The major capsid protein of Sulfolobus islandicus rod-shaped virus 2 poses a mixed chemical problem. Its largely helical site sets aromatic and aliphatic side chains among lysines and arginines, so a binder has to cover greasy surface while accommodating the positive charges beside it.

Target sequence: MAKGHTSRSYSQRYAKWQAKFNAFSNPTVASTILSNVSPVAQQNFQTNVPKFTSVNENVSAVLTQYGITGPNRAIYQGFGLKVARALNRIGSGPALVNMINGLKGYYISAFNANPQVLDAVVNIITGSPTGYVS

Starting design, a 94-residue minibinder: DEDEDEEEDEEEEERILRILADQLLADIEEEFGEDGNFSESDLKVILKAMVSKMTADELSDLIDAFIEEFAGSSKLANRIARVLRRIKRELEAQ

Computed backbone of the complex, before any changes:
Amino acid sequence: MAKGHTSRSYSQRYAKWQAKFNAFSNPTVASTILSNVSPVAQQNFQTNVPKFTSVNENVSAVLTQYGITGPNRAIYQGFGLKVARALNRIGSGPALVNMINGLKGYYISAFNANPQVLDAVVNIITGSPTGYVS
Amino acid sequence: DEDEDEEEDEEEEERILRILADQLLADIEEEFGEDGNFSESDLKVILKAMVSKMTADELSDLIDAFIEEFAGSSKLANRIARVLRRIKRELEAQ
């Protein structure tokens, strides 16, 4: 067992930072933002939400299948959103493959992400019927 | 051997900040679209709400992580960094 290994406080540090960060998944935060932005920004929100809903659901299903719980789910959800965003922006082809390989390497190195789970997330996103894949 | 605890603490903090920076960019891109689809005024409203519970020091750490990760990656990322710095300056001025 490593001396002074921060597993004692990692969940607490993560929770502390997450408590300070307000995500759009909080409906009170989303409503406050939408009440104070321009009609153009409101319309963008309404237009864009459906594009990403299935990504979150598909990644969550993969994480449940692999038994990923707690704060570690955020790592893989973040990875999945980056893959989906890259697919939407770049489209299929060698440039996407290079981006995904770089993202996988980053998540393994920075977050100790499990390569098998990362591959499963890539597969469900790039094979998804949502429109990110086509 | 004796430096392991300090490296692990810094590594954890950097890892958490990278997750938050990633979430911030992804949330804005997904919900509000790419650069040019909304104003800097809208972006300031959005970003102030997302980071409203952070101190200036915490926001500074988040901005550093965001810039390290995303500087030059897109016009939107550059605008986010600029607006976050403005929000930080406003917090420091009270």

Every structure and binding change here is computed from modelled interfaces, and none is measured.

At the start, the binder's long first helix runs across target Tyr10, Trp17, Phe21, Phe24 and Phe45. Its second helix meets target Asn22, Ile33 and Val37, and its third reaches target Trp17 and Lys20. Each mutant is made from, and compared with, the best binder so far, called the incumbent.

The first mutant is p.Asp22Tyr + p.Leu25Glu + p.Phe70Gln. In helix 1, binder Asp22 forms a salt bridge with target Lys82 and a hydrogen bond to Tyr107, while binder Leu25 grazes target Arg85. Binder Phe70, in a loop, just reaches target Lys82. The combination is predicted to boost binding and becomes the incumbent. The new Tyr22 rests against target Tyr106, whereas binder Glu25 and Gln70 find no lasting partners. Aromatic packing may repay the lost salt bridge, but no single substitution can take the credit.

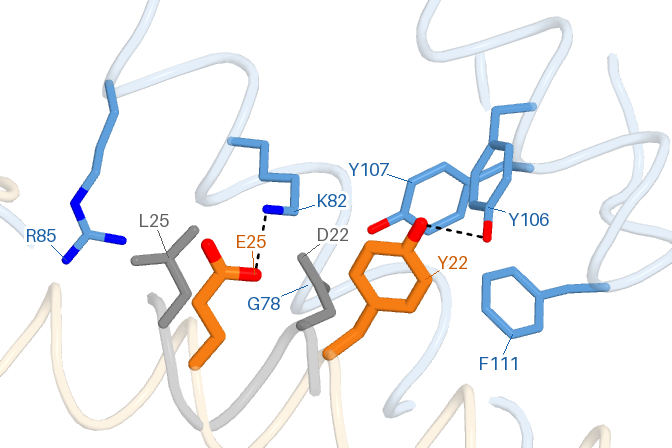
Close-up of p.Asp22Tyr + p.Leu25Glu, with old side chains gray, new ones orange, and target residues including Lys82, Arg85 and Tyr106 blue. Here and below, any dashes link polar atoms that lie close in one sampled model; a bond that most other predictions lack is treated as absent in the text.

In p.Glu29Gln, the charge comes off a helix 1 glutamate that has no stable target contact in the incumbent. Predicted binding is essentially unchanged, and the substitution is dropped. The glutamine only brushes target Arg89, so there is probably little at the interface to gain or lose.

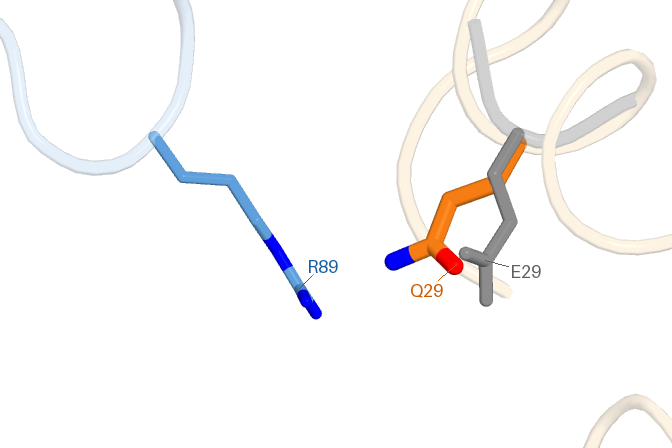
The p.Glu29Gln site beside target Arg89, with the old binder laid onto the new pose.

Next door, p.Glu30Val replaces a glutamate that skims target Asn48, Phe52 and Arg85. Modelled binding stays about level, and the incumbent stands. The valine settles against target Phe52 and Leu81, but binder Leu24 and Ile46 lose contact with target Phe21 and Phe24, respectively. The gains and losses may cancel.

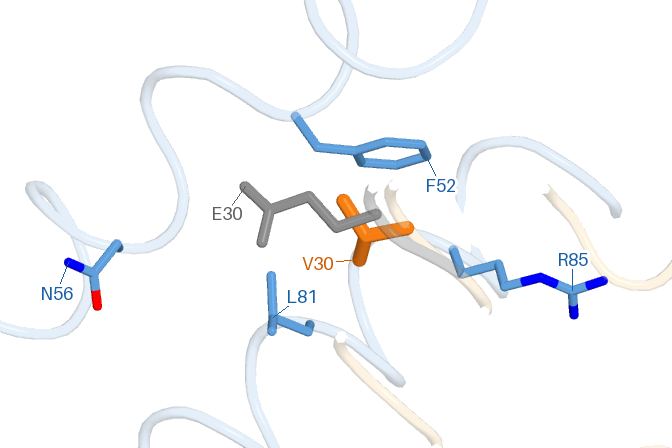
The p.Glu30Val substitution among target Phe52, Asn56, Leu81 and Arg85.

The mutant p.Tyr22Val puts a short, branched side chain where the binder's tyrosine leans on target Tyr106. It is predicted to diminish binding and is discarded. Valine touches target Tyr106 and Phe111, yet the pose shifts and binder Ile16 and Leu20 lose some packing. The shorter side chain may be unable to fill this space without the helix moving.

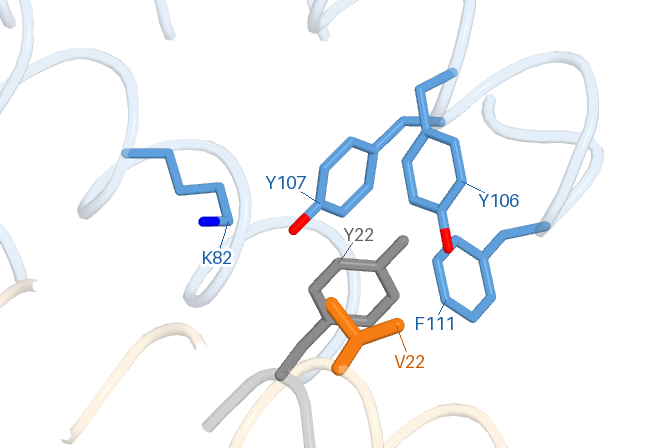
View of p.Tyr22Val with target Lys82, Tyr106, Tyr107 and Phe111.

With p.Glu25Trp, an indole replaces a helix 1 carboxylate that has no persistent target partner. Computed binding diminishes sharply, so the glutamate stays. Tryptophan lies against target Lys82, but the binder shifts, and its Ile16 and Leu20 come away from target Tyr10, Arg13 and Tyr14. Making room for the ring seems to disturb packing farther along the helix, and removing an acid near a lysine may add to the cost.

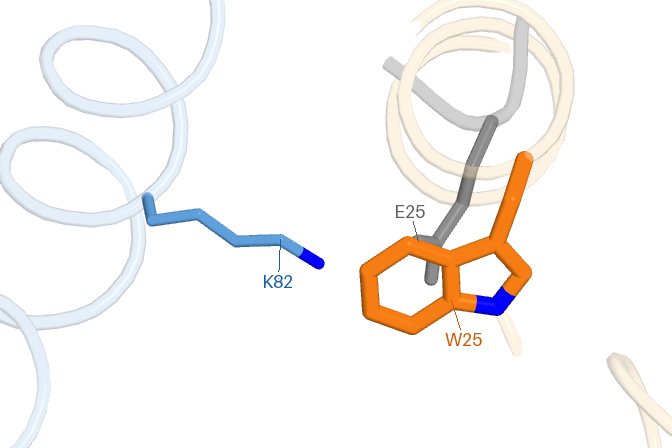
The p.Glu25Trp substitution next to target Lys82.

The substitution p.Glu30Tyr returns to the glutamate that lightly touches target Asn48, Phe52 and Arg85. A slight boost in binding is predicted, and this mutant becomes the incumbent. Tyrosine fits among target Asn48, Lys51, Phe52, Leu81, Ala84 and Arg85, and its backbone hydrogen-bonds to that asparagine. The ring plausibly helps by spanning both sides of a recess that valine only partly fills.

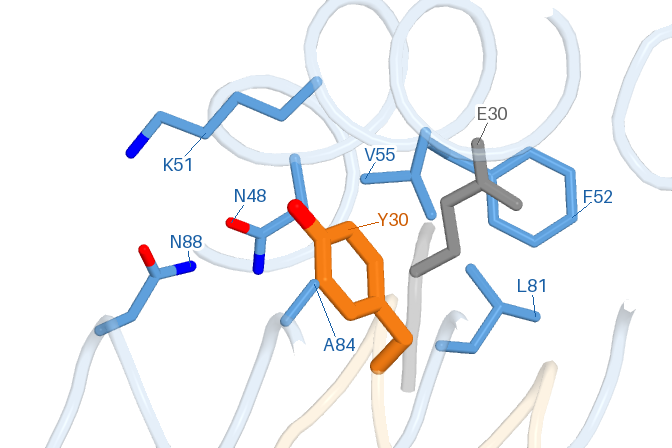
Close-up of p.Glu30Tyr with target Asn48, Lys51, Phe52, Leu81, Ala84 and Asn88.

Next comes p.Phe32Leu + p.Ala71Ile + p.Gly72Met. Binder Phe32, in helix 1, sits against target Phe24, Ile33, Ala41 and Phe45. In a binder loop, Ala71 grazes target Tyr106, and the neighbouring glycine has no settled contact. Together the substitutions are predicted to diminish binding, and none is kept. Leucine packs only against target Asn44 and Phe45, isoleucine finds no partner, and methionine reaches target Leu103 and Tyr106. Losing the phenyl ring is a plausible cause, though this mutant cannot separate the three effects.

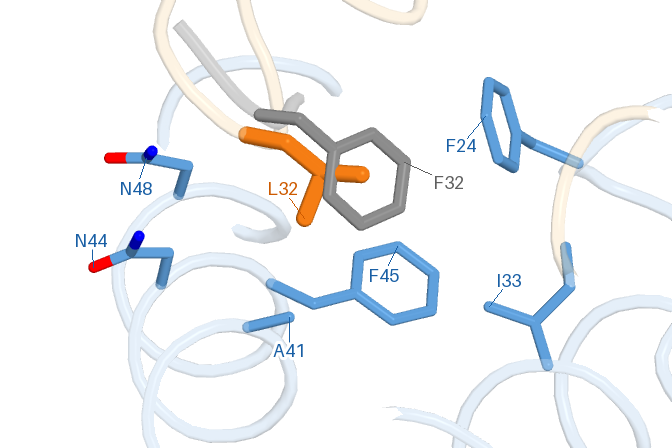
The p.Phe32Leu site with target Phe24, Ile33, Ala41, Asn44, Phe45 and Asn48.

In the loop before helix 2, p.Phe38Ile replaces a ring in marginal contact with target Ala41. The model finds no appreciable change in binding, and the phenylalanine is retained. Isoleucine makes no regular contact, which suggests that this position is peripheral.

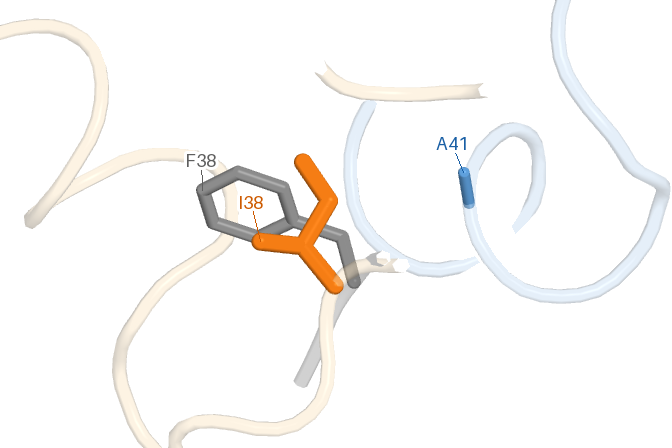
The p.Phe38Ile substitution near target Ala41.

The mutant p.Gly72Trp adds a large side chain at a loop position with no consistent target contact. It is predicted to boost binding slightly and is carried forward. The indole lies against target Tyr106 while the other contacts hold, so the benefit probably comes from a little extra aromatic surface being covered.

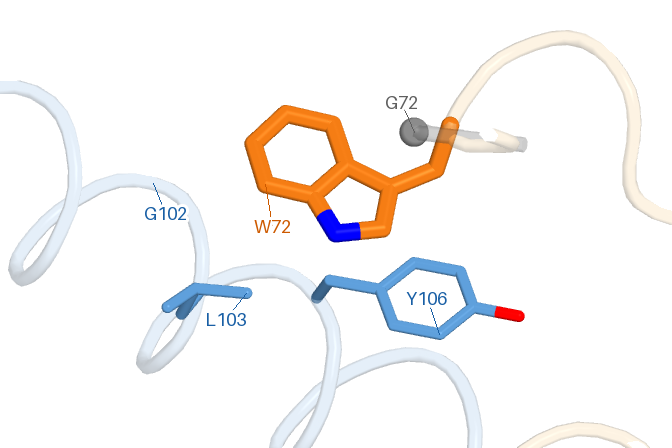
View of p.Gly72Trp with target Gly102, Leu103 and Tyr106.

Back in helix 1, p.Glu31Phe replaces a glutamate that lies among target Phe24, Phe45, Val49 and Phe52 and makes hydrogen bonds involving backbone atoms with target Phe45, Asn48 and Val49. The prediction is a boost in binding, giving a new incumbent. Phenylalanine keeps the same hydrophobic neighbours and the backbone bond to target Asn48. Burying a carboxylate costs it its water, so a nonpolar occupant probably suits this pocket better. Elsewhere, binder Tyr22 loses contact with target Tyr106.

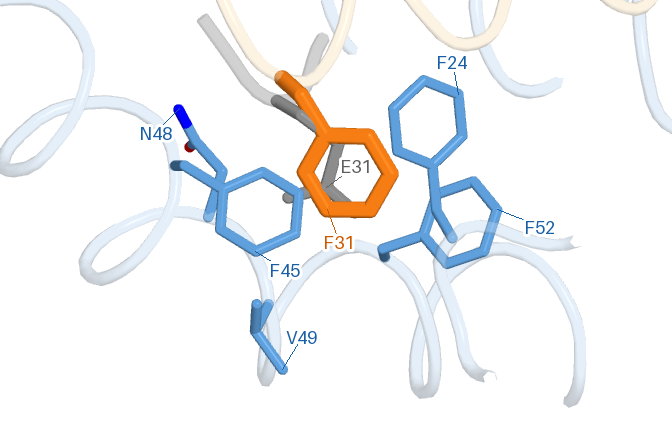
The p.Glu31Phe substitution among target Phe24, Phe45, Asn48, Val49 and Phe52.

Earlier in the same helix, p.Ile16Phe enlarges a residue nestled against target Tyr10, Arg13, Tyr14 and Trp17. Binding is predicted to diminish, and isoleucine stays. The ring reaches target Pro71 but gives up Trp17, and binder Met50 loses packing against target Asn22 and Ala23. A compact, branched side chain appears to fit this aromatic surface better than another ring does.

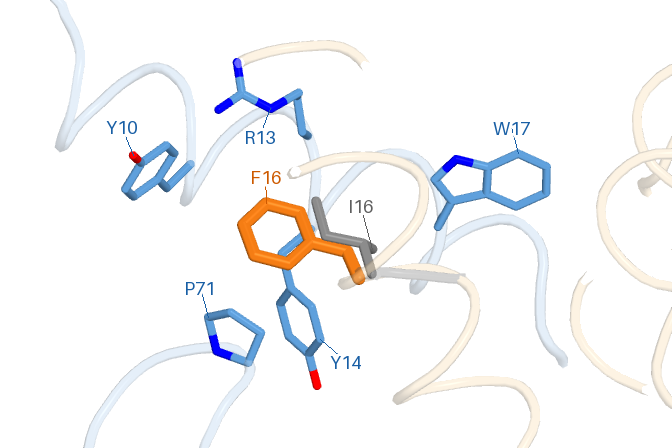
Close-up of p.Ile16Phe with target Tyr10, Arg13, Tyr14, Trp17 and Pro71.

With p.Phe31Leu, an aliphatic side chain replaces the ring surrounded by target Phe24, Phe45, Asn48, Val49 and Phe52. This gives a small predicted boost in binding, and the mutant takes over as incumbent. Leucine has the same partners, so the local contacts do not explain the difference. Binder Glu13 gains packing against target Trp17, and binder Leu24 against target Phe24, perhaps because the helix seats more easily.

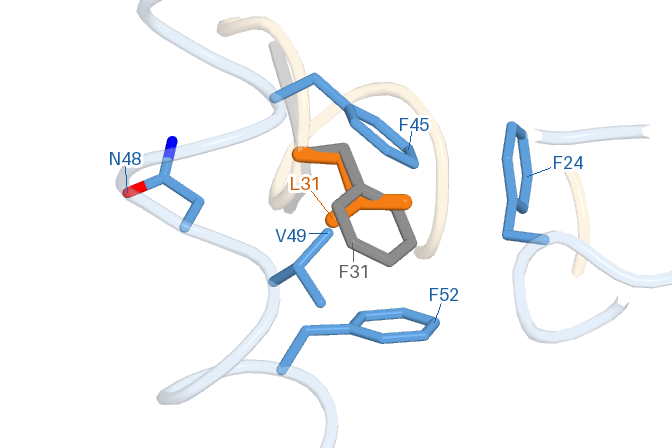
View of p.Phe31Leu with target Phe24, Phe45, Asn48, Val49 and Phe52.

The mutant p.Asp27Lys + p.Leu31Tyr + p.Met50Ala alters two helices. Binder Asp27 touches target Phe24 and Phe52, binder Leu31 fills the pocket just described, and binder Met50 in helix 2 lies along target Asn22, Ala23 and Phe24. Predicted binding hardly moves, and the incumbent remains. Lysine and tyrosine keep their predecessors' packing partners, while alanine retains target Phe24 and a backbone bond to Asn22. These positions may tolerate the exchanges, or opposing effects may balance.

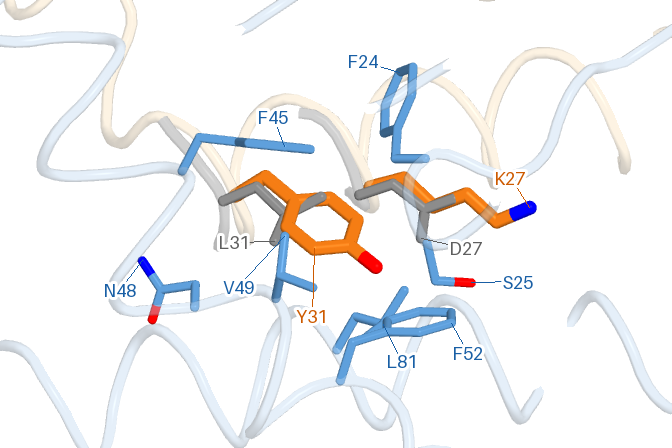
The p.Asp27Lys + p.Leu31Tyr sites with target Phe24, Phe45, Asn48, Val49 and Phe52.

In p.Leu17Phe, a ring replaces the helix 1 leucine resting on target Trp17 and Phe21. The model predicts diminished binding, and the substitution is set aside. Phenylalanine keeps only the tryptophan contact, and binder Ile19 and Gln23 part from target Ala74. The rigid ring likely fits less well here and unsettles nearby packing.

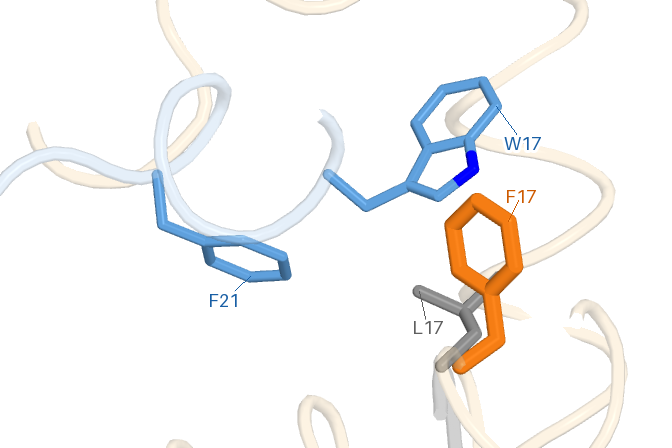
The p.Leu17Phe substitution beside target Trp17 and Phe21.

Now p.Phe32Leu is made alone, removing the ring that contacts target Phe24, Ile33, Ala41 and Phe45. It is predicted to diminish binding and is not adopted. Leucine holds target Ala41 and Phe45 and makes a backbone hydrogen bond to Asn44, but misses Phe24 and Ile33. The earlier triple mutant loses those same partners, supporting the inference that this position needs the reach of the ring.

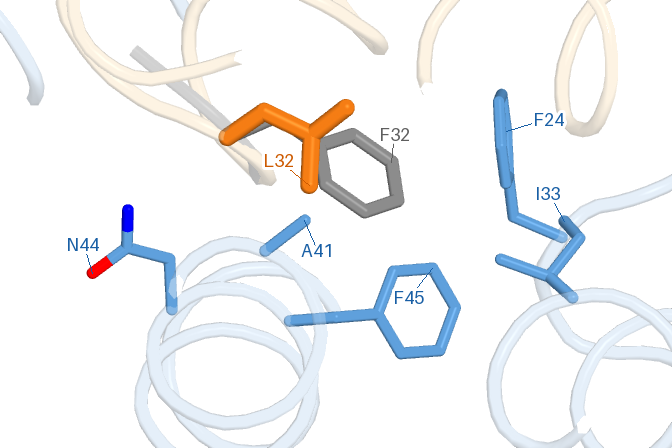
Close-up of p.Phe32Leu with target Phe24, Ile33, Ala41, Asn44 and Phe45.

In helix 2, p.Asp42Met replaces an aspartate that touches target Val37, Ser38 and Ala41 and hydrogen-bonds to the serine's side chain and backbone. Computed binding is much the same, so the aspartate stays. Methionine contacts only target Val37. The lost hydrogen bonds may be worth little in competition with water, though the contacts alone do not account for the result.

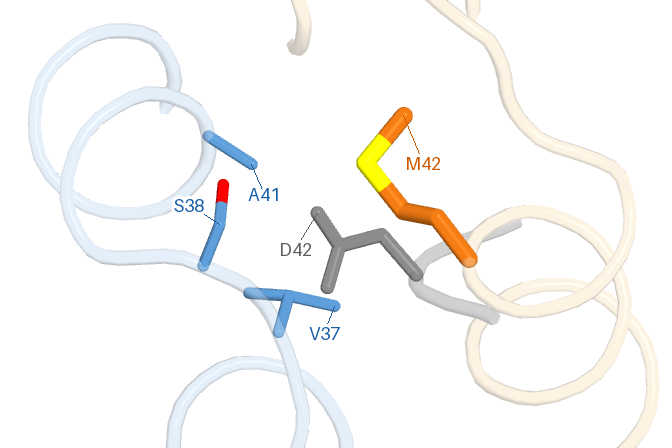
View of p.Asp42Met with target Val37, Ser38 and Ala41.

The substitutions p.Glu8His + p.Glu29Asp + p.Met54Leu come together. Binder Glu8 has no fixed partner, binder Glu29 now forms salt bridges with target Lys82 and Arg85, and the binder's loop residue Met54 covers target Trp17, Lys20 and Phe21. The predicted effect on binding is neutral, and none is carried forward. Histidine remains unengaged, aspartate pairs with target Arg85 and Arg89, and leucine keeps the methionine's partners. Preserving the chemistry at both contacting positions probably explains the tie.

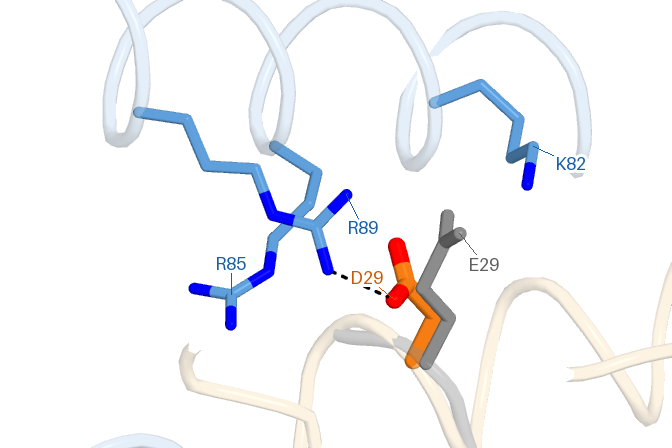
The p.Glu29Asp site with target Lys82, Arg85 and Arg89.

Another mutant combines p.Asp27Trp + p.Tyr30Asn + p.Glu58Gln. Binder Asp27 meets target Phe24 and Phe52, and binder Tyr30 fills its recess and hydrogen-bonds to target Asn88. In helix 3, binder Glu58 touches target Trp17 and forms a salt bridge with Lys20. Modelled binding diminishes, leaving the incumbent in place. Tryptophan gains no new partners, asparagine contacts only target Leu81, and glutamine keeps its packing without the salt bridge. The emptied recess and the lost charge pair may both contribute, but neither is isolated.

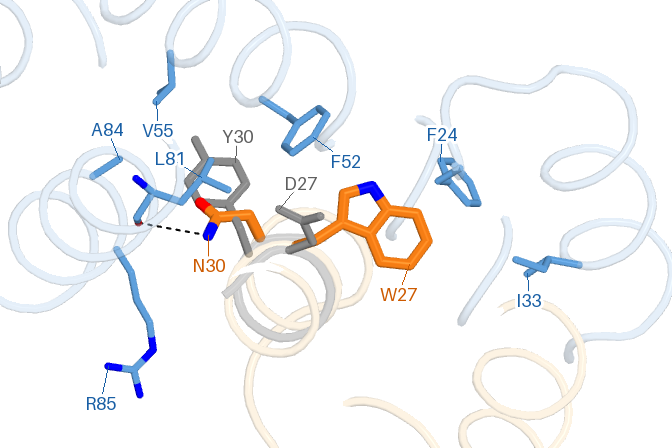
The p.Asp27Trp + p.Tyr30Asn sites with target Phe24, Phe52, Leu81, Ala84 and Arg85.

The best design overall carries p.Asp22Tyr + p.Leu25Glu + p.Glu30Tyr + p.Glu31Leu + p.Phe70Gln + p.Gly72Trp. It is predicted to bind far better than the starting design, and its interface is modelled with confidence.

Final sequence: DEDEDEEEDEEEEERILRILAYQLEADIEYLFGEDGNFSESDLKVILKAMVSKMTADELSDLIDAFIEEQAWSSKLANRIARVLRRIKRELEAQ

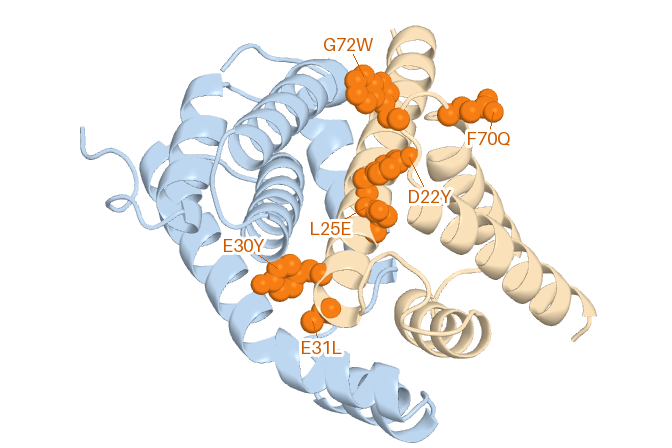
The whole final complex, with the target pale blue, the binder pale orange, and side chains that differ from the start as orange spheres.

The predictions favor a binder whose first helix carries the interface with nonpolar side chains sized to each patch. Binder position 31 wants a hydrophobic residue in the pocket of target Phe24, Phe45, Val49 and Phe52, with leucine slightly ahead of phenylalanine and glutamate behind both. Binder position 32 wants phenylalanine to reach target Phe24 and Ile33, while binder positions 16 and 17 do better with isoleucine and leucine than with that ring. At binder position 22, which ends up against target Phe111, tyrosine is favored over valine. Smaller predicted gains come from binder Tyr30 between target Phe52 and Leu81, and from binder Trp72 on target Tyr106.

Around this core, binder Glu25, Glu29 and Glu58 complement target Lys82, Arg85 and Lys20, although the worth of each salt bridge is not established, and binder positions 38 and 42 tolerate the substitutions tried. The predictions argue against burying a charge at binder position 31, shrinking the rings at 22 or 32, and adding aromatic bulk at 16, 17 or 25.